# Refining a minibinder against a Streptomyces STAS domain protein

Target, a STAS domain-containing protein from Streptomyces: MSLSQPTPRDDANAHAEVVGGDDPSRLREPSETAVPSRLSVRREDGGRLPPRLVLHFAGDLDVDTAFALRENLTVLAAHATGGVLVLNLSGITFCDTAGLYTLLAIRQTLPVAGVDVSLTQASAVLRAAADRAGLTGQLAFRDVS

Starting binder, 72 residues: DDFDFDSVDEGDLHKIFDKLMKIMFKIIPEEGVKNPEDYLKVIEKFFRKLDKIFRRFRRKNDSSSAFFRLDD

Predicted complex (target, then binder):
Amino acid sequence: MSLSQPTPRDDANAHAEVVGGDDPSRLREPSETAVPSRLSVRREDGGRLPPRLVLHFAGDLDVDTAFALRENLTVLAAHATGGVLVLNLSGITFCDTAGLYTLLAIRQTLPVAGVDVSLTQASAVLRAAADRAGLTGQLAFRDVS
Amino acid sequence: DDFDFDSVDEGDLHKIFDKLMKIMFKIIPEEGVKNPEDYLKVIEKFFRKLDKIFRRFRRKNDSSSAFFRLDD
């Protein structure tokens, strides 16, 4: 005899819906999402020459939020072509291995397109995750004065 | 090179990432490319491959859903 009602845990946004980038188990609550997703990115106007774009990250950087960042990366990079893309990481409260490798990929690939990348002000959580993964030297976090 | 992505654990991601980076840099044209968009297309293709790897890792492990939004 199994448990009384084991099966239909409601919509159990259970991982049964883990297929694909759009996770319908989240239900998106799209019409009422006044709250940002688990990762918010705020763009700061540079306005100077050469181009300088600063992105302020806050929240979780994980396999799902990093995916969305990667999907938008070329649009963001185009605004900093010939200049610098600064990622301010002080608001990162969680980061997994996928997030770390996304930061590394950004740092290592965008210079090929003429965009210098600086990873700045990494939160303690992010630095600890990078240390645990052995990626601190490759990520080269900076403390911008 | 053909890594068995179905048996990849977190320790193997470092090796896969390094191989993908080397392949990506070999595709970059040696001639002076004037349009950043050409390099961005190569980088976009690289990110699609990286995404496939991370989705395999997500399937084997646990994953939480999240959405990324750009503000202003």
């Amino acid at each position: 005899m199994s448990l009384s009602q084991p099966t239909p845990r409601d919509d159990a946004n259970a991982h049964a819906e883990v297929v694909g980038g759009d996770d319908p188990s989240r239900l998106r609550e799209p019409s009422e999402t006044a709250v940002p997703s688990r990762l918010s990115v705020r763009r700061e106007d540079g306005g100077r020459l050469p181009p300088r774009l600063v992105l302020h990250f806050a929240g979780d950087l994980d396999v799902d939020t990093a995916f969305a960042l990667r999907e938008n990366l070329t649009v963001l990079a185009a605004h900093a072509t010939g200049g610098v893309l600064v990622l301010n990481l002080s608001g990162i409260t969680f980061c997994d291995t996928a997030g770390l490798y996304t930061l590394l990929a950004i740092r290592q690939t965008l210079p090929v397109a003429g965009v210098d990348v600086s990873l700045t002000q990494a939160s303690a959580v992010l630095r600890a995750a990078a240390d645990r993964a052995g990626l601190t030297g490759q990520l080269a976090f900076r403390d911008v004065s | 090179d053909d890594f068995d992505f179905d048996s990849v654990d977190e320790g193997d991601l470092h090796k896969i990432f390094d191989k993908l980076m080397k392949i990506m840099f070999k595709i970059i044209p040696e001639e002076g490319v004037k349009n950043p968009e050409d390099y961005l297309k190569v980088i976009e293709k690289f990110f699609r491959k990286l995404d496939k790897i991370f989705r395999r890792f997500r399937r084997k492990n646990d994953s939480s859903s999240a959405f990324f939004r750009l503000d202003d």

The site was a largely helical face of the target, spanning Val63 to Thr81 and Thr97 to Ala113, with Leu135 and Gln138 alongside. All structures and changes in binding described here were computed, not measured. The starting binder had no reliable modelled position on the target, and each variant was built from and compared with the best design so far.

## Binder helix 2 and the following loop

Given Phe54→Asn in helix 2, the binder was predicted to bind the target worse. Neither version docked convincingly, so contacts could not explain the result. Phe54 stayed.

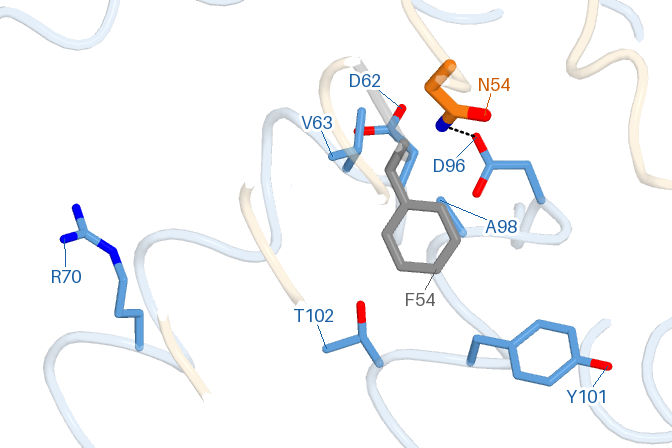
Binder Phe54→Asn near target Val63, Ala98 and Tyr101, with the old side chain gray, the new one orange and target residues blue. Each close-up shows one of several predicted models, with close polar atoms joined by dashes; the text counts only contacts that most of the models share.

The predicted outcome for Phe46→Glu in helix 2 with Arg69→Glu in a loop was a loss. Both made the binder more acidic, but with no dependable pose before or after, the cause was unclear. The pair was dropped.

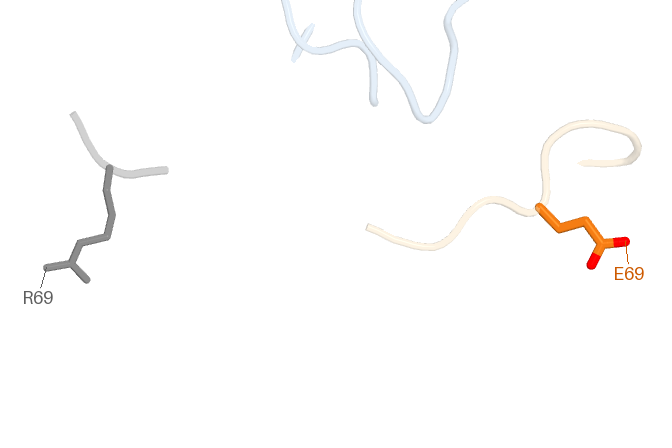
Binder Arg69→Glu, with the old binder laid onto the new pose and no target residue close enough to draw.

Glu44→Asp in helix 2 appeared beneficial to predicted binding. The binder now settled into a defined position, with Asp44 just grazing target Thr74. So light a contact did not explain the gain from a shorter acid. Asp44 was carried forward.

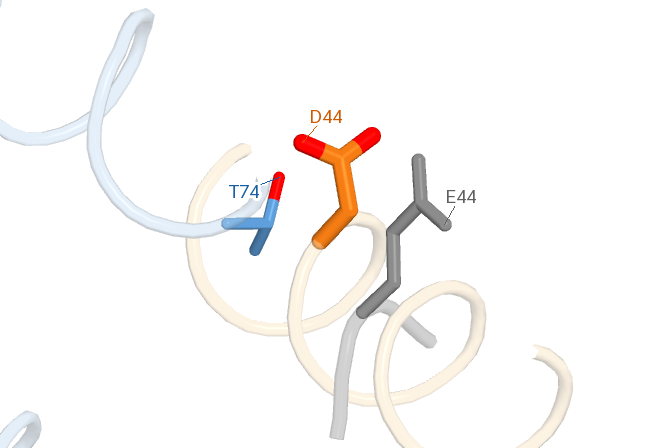
Binder Glu44→Asp beside target Thr74.

## The surfaces around target Tyr101 and Phe67

With Phe17→Tyr in helix 1 and Phe54→Leu in helix 2, predicted binding was stronger. Tyr17 still lay against target Tyr101, Leu104 and Ala105, and added hydrogen bonds to Gln108 and the backbone of Leu104 and Ala105. Leu54 kept target Ala98 but lost Tyr101, and binder Asp62 lost a salt bridge to target Arg38. The added hydroxyl plausibly helped anchor the ring, though its effect was not isolated. Both replacements were kept.

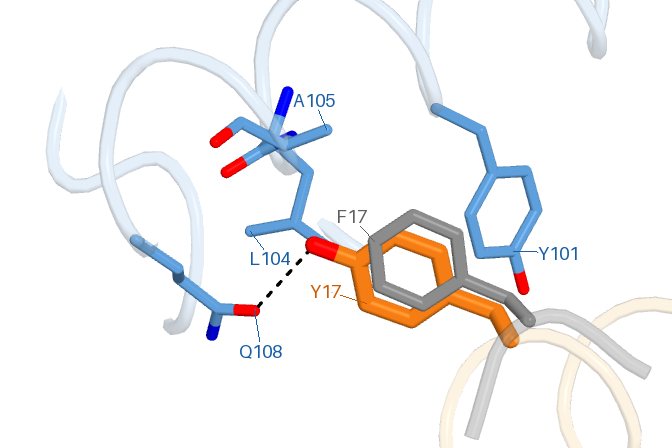
Binder Phe17→Tyr among target Tyr101, Leu104, Ala105 and Gln108.

Tyr17→Arg with Met21→Ile, both in helix 1, was predicted to reduce affinity sharply. The complex lost its defined pose. Met21 had rested on target Gln108 and Thr109, and a flexible, charged arginine probably substituted poorly for the Tyr17 ring, but either replacement could have been responsible. Neither was kept.

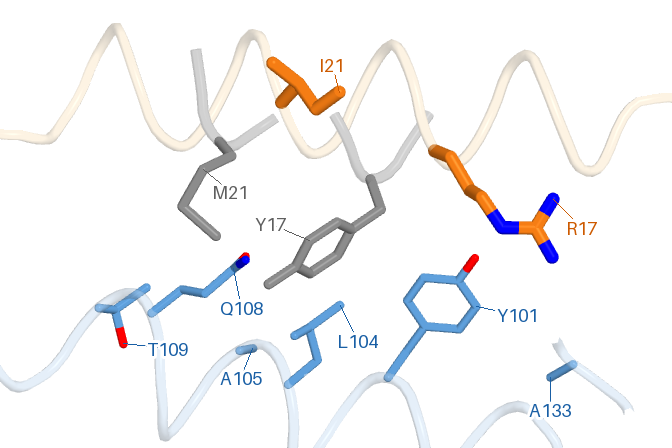
Binder Tyr17→Arg and Met21→Ile laid onto the earlier pose, near target Tyr101, Ala105, Gln108 and Thr109.

For the Arg55→Met variant in helix 2, predicted affinity stayed about level. Arginine had packed against target Phe67; methionine did likewise and also reached Val63, with no evident benefit. Arg55 remained.

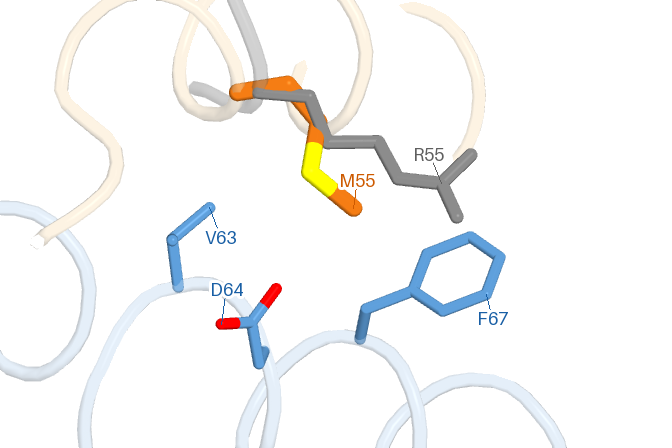
Binder Arg55→Met near target Val63, Asp64 and Phe67.

Given Arg55→His instead, the binder was expected to bind much as before. Histidine gave up target Phe67 and only brushed Val63. Since neither extra nor reduced packing mattered much, position 55 seemed tolerant. Arg55 again stayed.

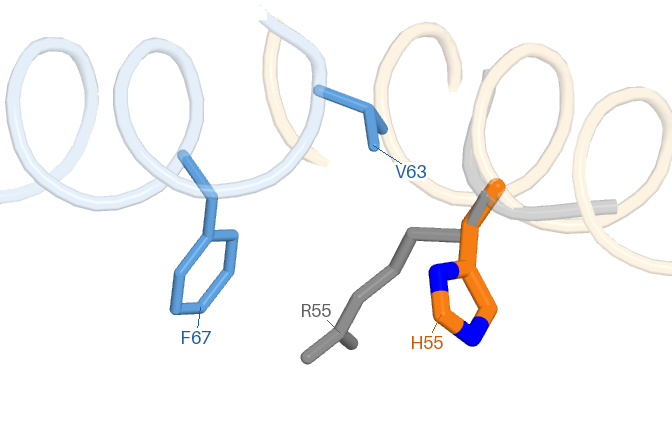
Binder Arg55→His near target Val63 and Phe67.

## Binder helix 1 and its neighbours

The computed outcome for Leu13→Ala with Tyr17→Leu was a large loss. No reliable pose remained. Both original helix 1 residues had packed on target Tyr101, so shrinking them together probably stripped that patch of cover, besides removing the hydrogen-bonding hydroxyl of Tyr17. The variant was discarded.

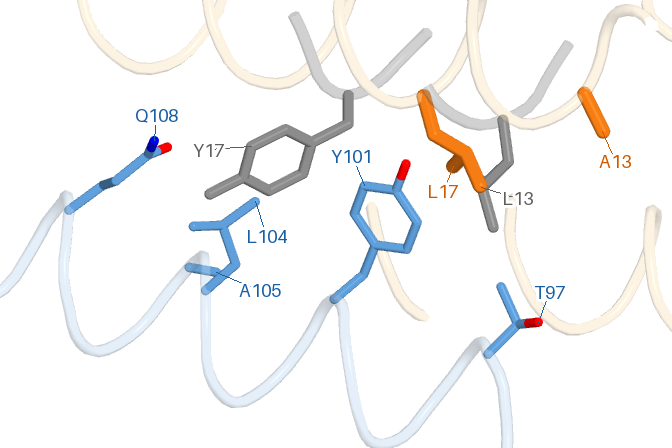
Binder Tyr17→Leu and Leu13→Ala near target Thr97, Tyr101, Leu104, Ala105 and Gln108.

Glu10→Asp, in the loop before helix 1, appeared favorable for modelled binding. Glu10 had skimmed target Thr97, whereas Asp10 made no lasting contact. The binder shifted, and Tyr17 lost its hydrogen bond to the target's Leu104 backbone. These contacts did not account for the gain. Asp10 was retained.

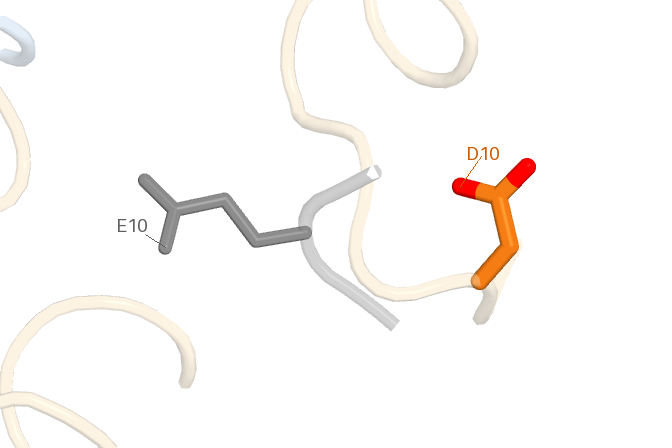
Binder Glu10→Asp, with the old binder laid onto the new pose and no target residue within drawing range.

With His14→Phe in helix 1 and Phe47→Trp in helix 2, predicted binding was about the same. His14 had hydrogen-bonded to target Tyr101; Phe14 did so through its backbone and packed on Tyr101, Leu135 and Gln138. Trp47 kept target Arg70, Leu73 and Ile106, exchanged Ala105 for Thr74 and Leu110, and hydrogen-bonded to Thr109. Binder Tyr17 regained its bond to Leu104, but binder Phe46 and Asp51 lost their packing on Ala105 and Phe67, respectively. Gains and losses may have cancelled, and neither replacement was adopted.

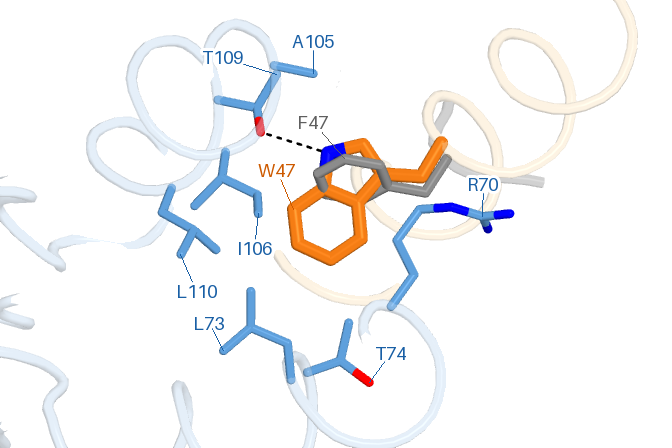
Binder Phe47→Trp among target Arg70, Leu73, Thr74, Ile106, Thr109 and Leu110.

## The target helix from Ala105 to Ala113

Met21→Leu in helix 1 with Tyr39→Arg in helix 2 was predicted to enhance affinity. Leu21 kept target Gln108 but no longer touched Thr109. Arg39 packed on target Val112 and Ala113 as tyrosine had, and added a hydrogen bond to the Val112 backbone. Arginine suits exposed carbonyls near a helix end, which may have contributed, although the two replacements were not separated. Both went forward.

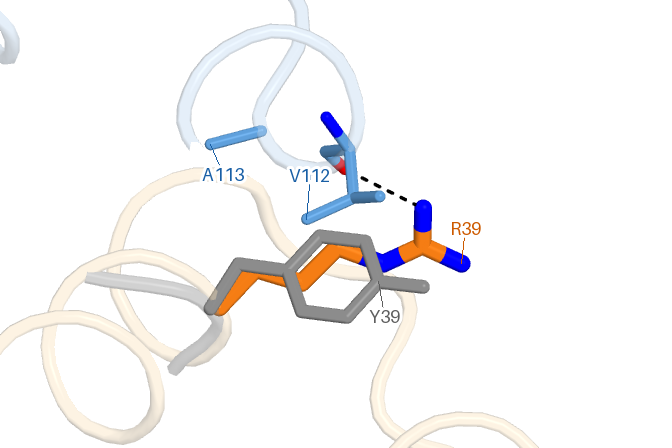
Binder Tyr39→Arg beside target Val112 and Ala113.

For the variant with Ile43→Trp and Leu50→Val, both in helix 2, predicted affinity fell steeply. The binder no longer held a clear position. Ile43 had fitted against target Thr109 and Leu110, where tryptophan may have been too bulky. Leu50 had only grazed target Tyr101 and Ala105, but valine, a poorer helix former, could also have hurt. Both were rejected.

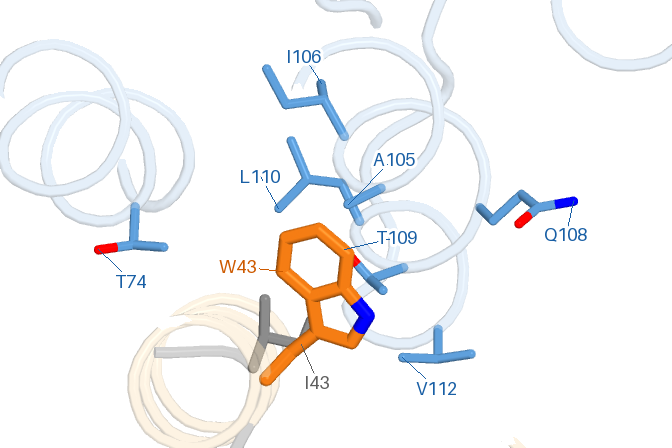
Binder Ile43→Trp laid onto the earlier pose, near target Thr74, Ile106, Thr109 and Leu110.

Given Tyr17→Arg and Phe47→Ser, the binder was predicted to bind far worse. Again there was no trustworthy pose. Phe47 had covered target Arg70, Thr74, Ala105 and Ile106, a surface that small, polar serine could hardly fill. Losing an aromatic anchor from each helix was the likely cause, and both original residues stayed.

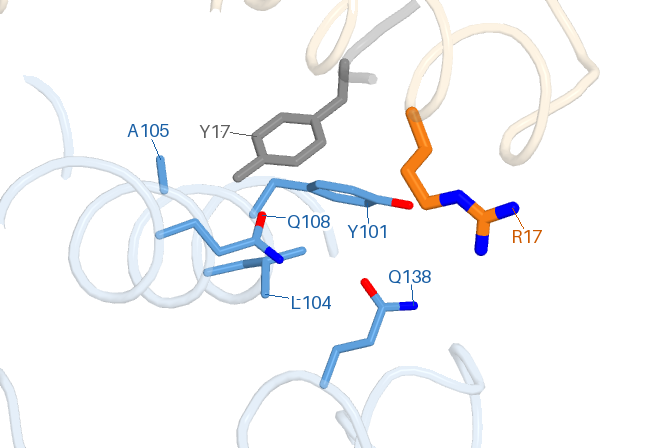
Binder Tyr17→Arg laid onto the earlier pose, near target Tyr101, Leu104, Ala105 and Gln108.

## Binder helix 2 along target Val63 to Ala78

The predicted outcome for Asp44→Ser with Arg58→Asn was a wash. Ser44 touched target Thr74 as lightly as aspartate had, and Asn58 preserved the packing on target Val63. Neither charge seemed essential in this design, which was left unchanged.

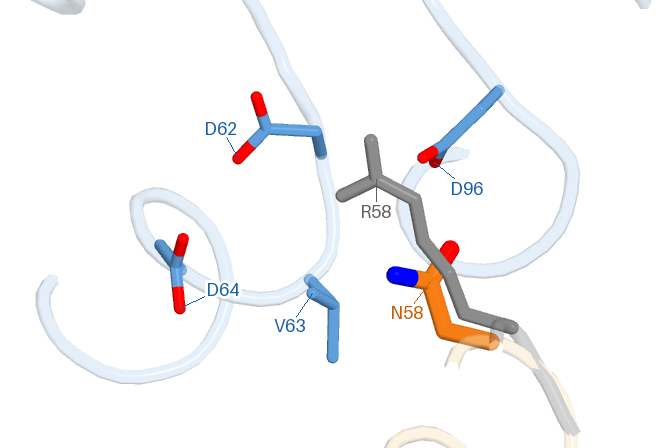
Binder Arg58→Asn near target Asp62, Val63 and Asp64.

Tyr17→Met with Asp44→Glu appeared detrimental to predicted binding. Met17 still packed on target Tyr101 and Ala105, but lost Leu104 and the hydrogen bonds to Ala105 and Gln108. Glu44 pressed more fully on target Thr74, yet it had earlier fared worse than aspartate, so both replacements may have contributed. Neither was kept.

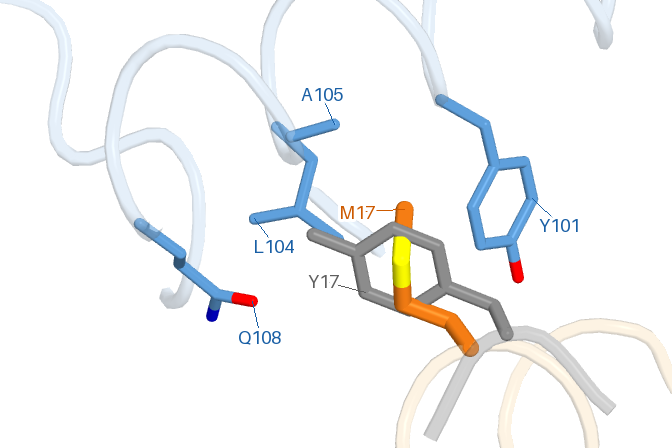
Binder Tyr17→Met near target Tyr101, Leu104, Ala105 and Gln108.

With Asp12→Asn in the loop and Asp51→Leu in helix 2, computed binding was stronger. Position 12 made no persistent target contact either way. Leu51 gave up aspartate's salt bridge to target Arg70, but kept packing on Phe67 and Arg70 and added Ala66. Binder Asp44 took over the salt bridge, while binder Arg48 packed against Arg70 despite their like charges. Leucine probably suited this largely nonpolar patch, though it was not tested alone. Both replacements were adopted.

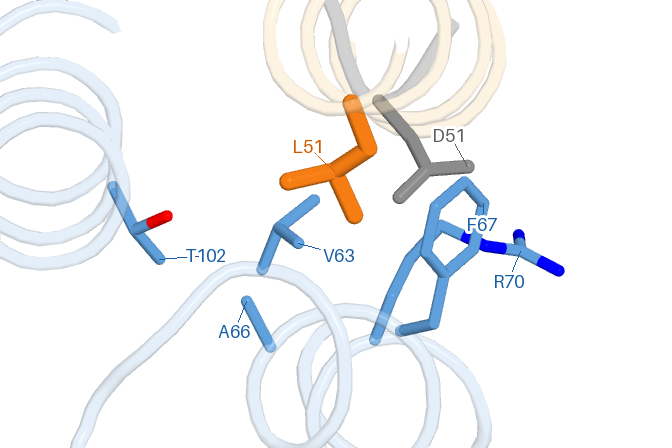
Binder Asp51→Leu against target Ala66, Phe67 and Arg70.

Leu40→Phe with Phe46→Leu, both in helix 2, was predicted to reduce affinity. Phe40 kept leucine's contacts with target Ala78 and Ala113 and added Thr74, Ala77, Leu110 and Val115. However, Leu46 barely reached target Thr109, where phenylalanine had packed on both Ala105 and Thr109, and binder His14 lost its packing on target Tyr101. Those losses may have outweighed the broader contact at position 40. The pair was dropped.

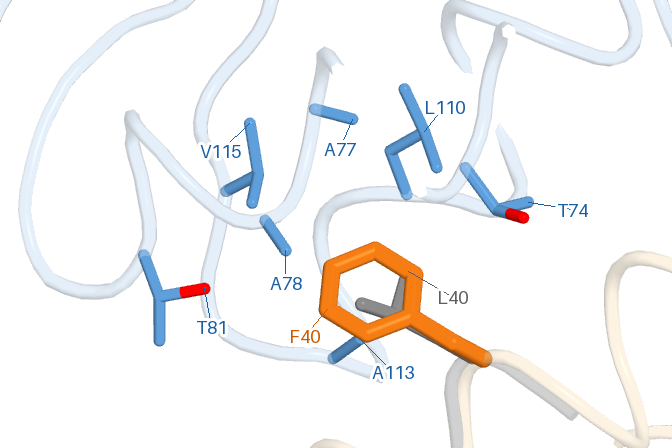
Binder Leu40→Phe among target Thr74, Ala77, Ala78, Leu110, Ala113 and Val115.

## What the target wants from a binder

The best design overall carried Glu10→Asp, Asp12→Asn, Phe17→Tyr, Met21→Leu, Tyr39→Arg, Glu44→Asp, Asp51→Leu and Phe54→Leu. It had a well-defined modelled interface and was predicted to bind far better than the start.

Final binder: DDFDFDSVDDGNLHKIYDKLLKIMFKIIPEEGVKNPEDRLKVIDKFFRKLLKILRRFRRKNDSSSAFFRLDD

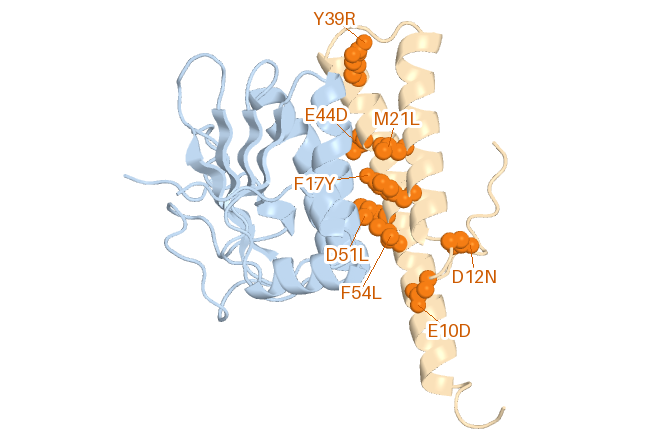
The final complex, with the target pale blue, the binder pale orange and side chains that differ from the start as orange spheres.

The predictions favored two helices covering the target with mostly nonpolar side chains, supported by well-placed polar groups. On binder helix 1, they favored tyrosine at 17, packing near target Tyr101 and hydrogen-bonding to Ala105 and Gln108, flanked by Leu13 and Leu21. On binder helix 2, they favored aromatic rings at 46 and 47 over target Ala105, medium-sized aliphatic residues at 40 and 43, and leucine at 51 and 54 against target Phe67 and Ala98. Binder Arg39 supplied a hydrogen bond to the target's Val112 backbone, and a short acid at 44 paired with target Arg70. Positions 55 and 58 appeared tolerant.

The predictions argued against replacing binder Tyr17 with arginine or an aliphatic residue, removing the rings at 46 or 47, and putting tryptophan at 43, although each of these came from paired replacements. Asparagine at 54 and glutamate at 44 were also disfavored. Additional contacts alone did not reliably improve predicted binding.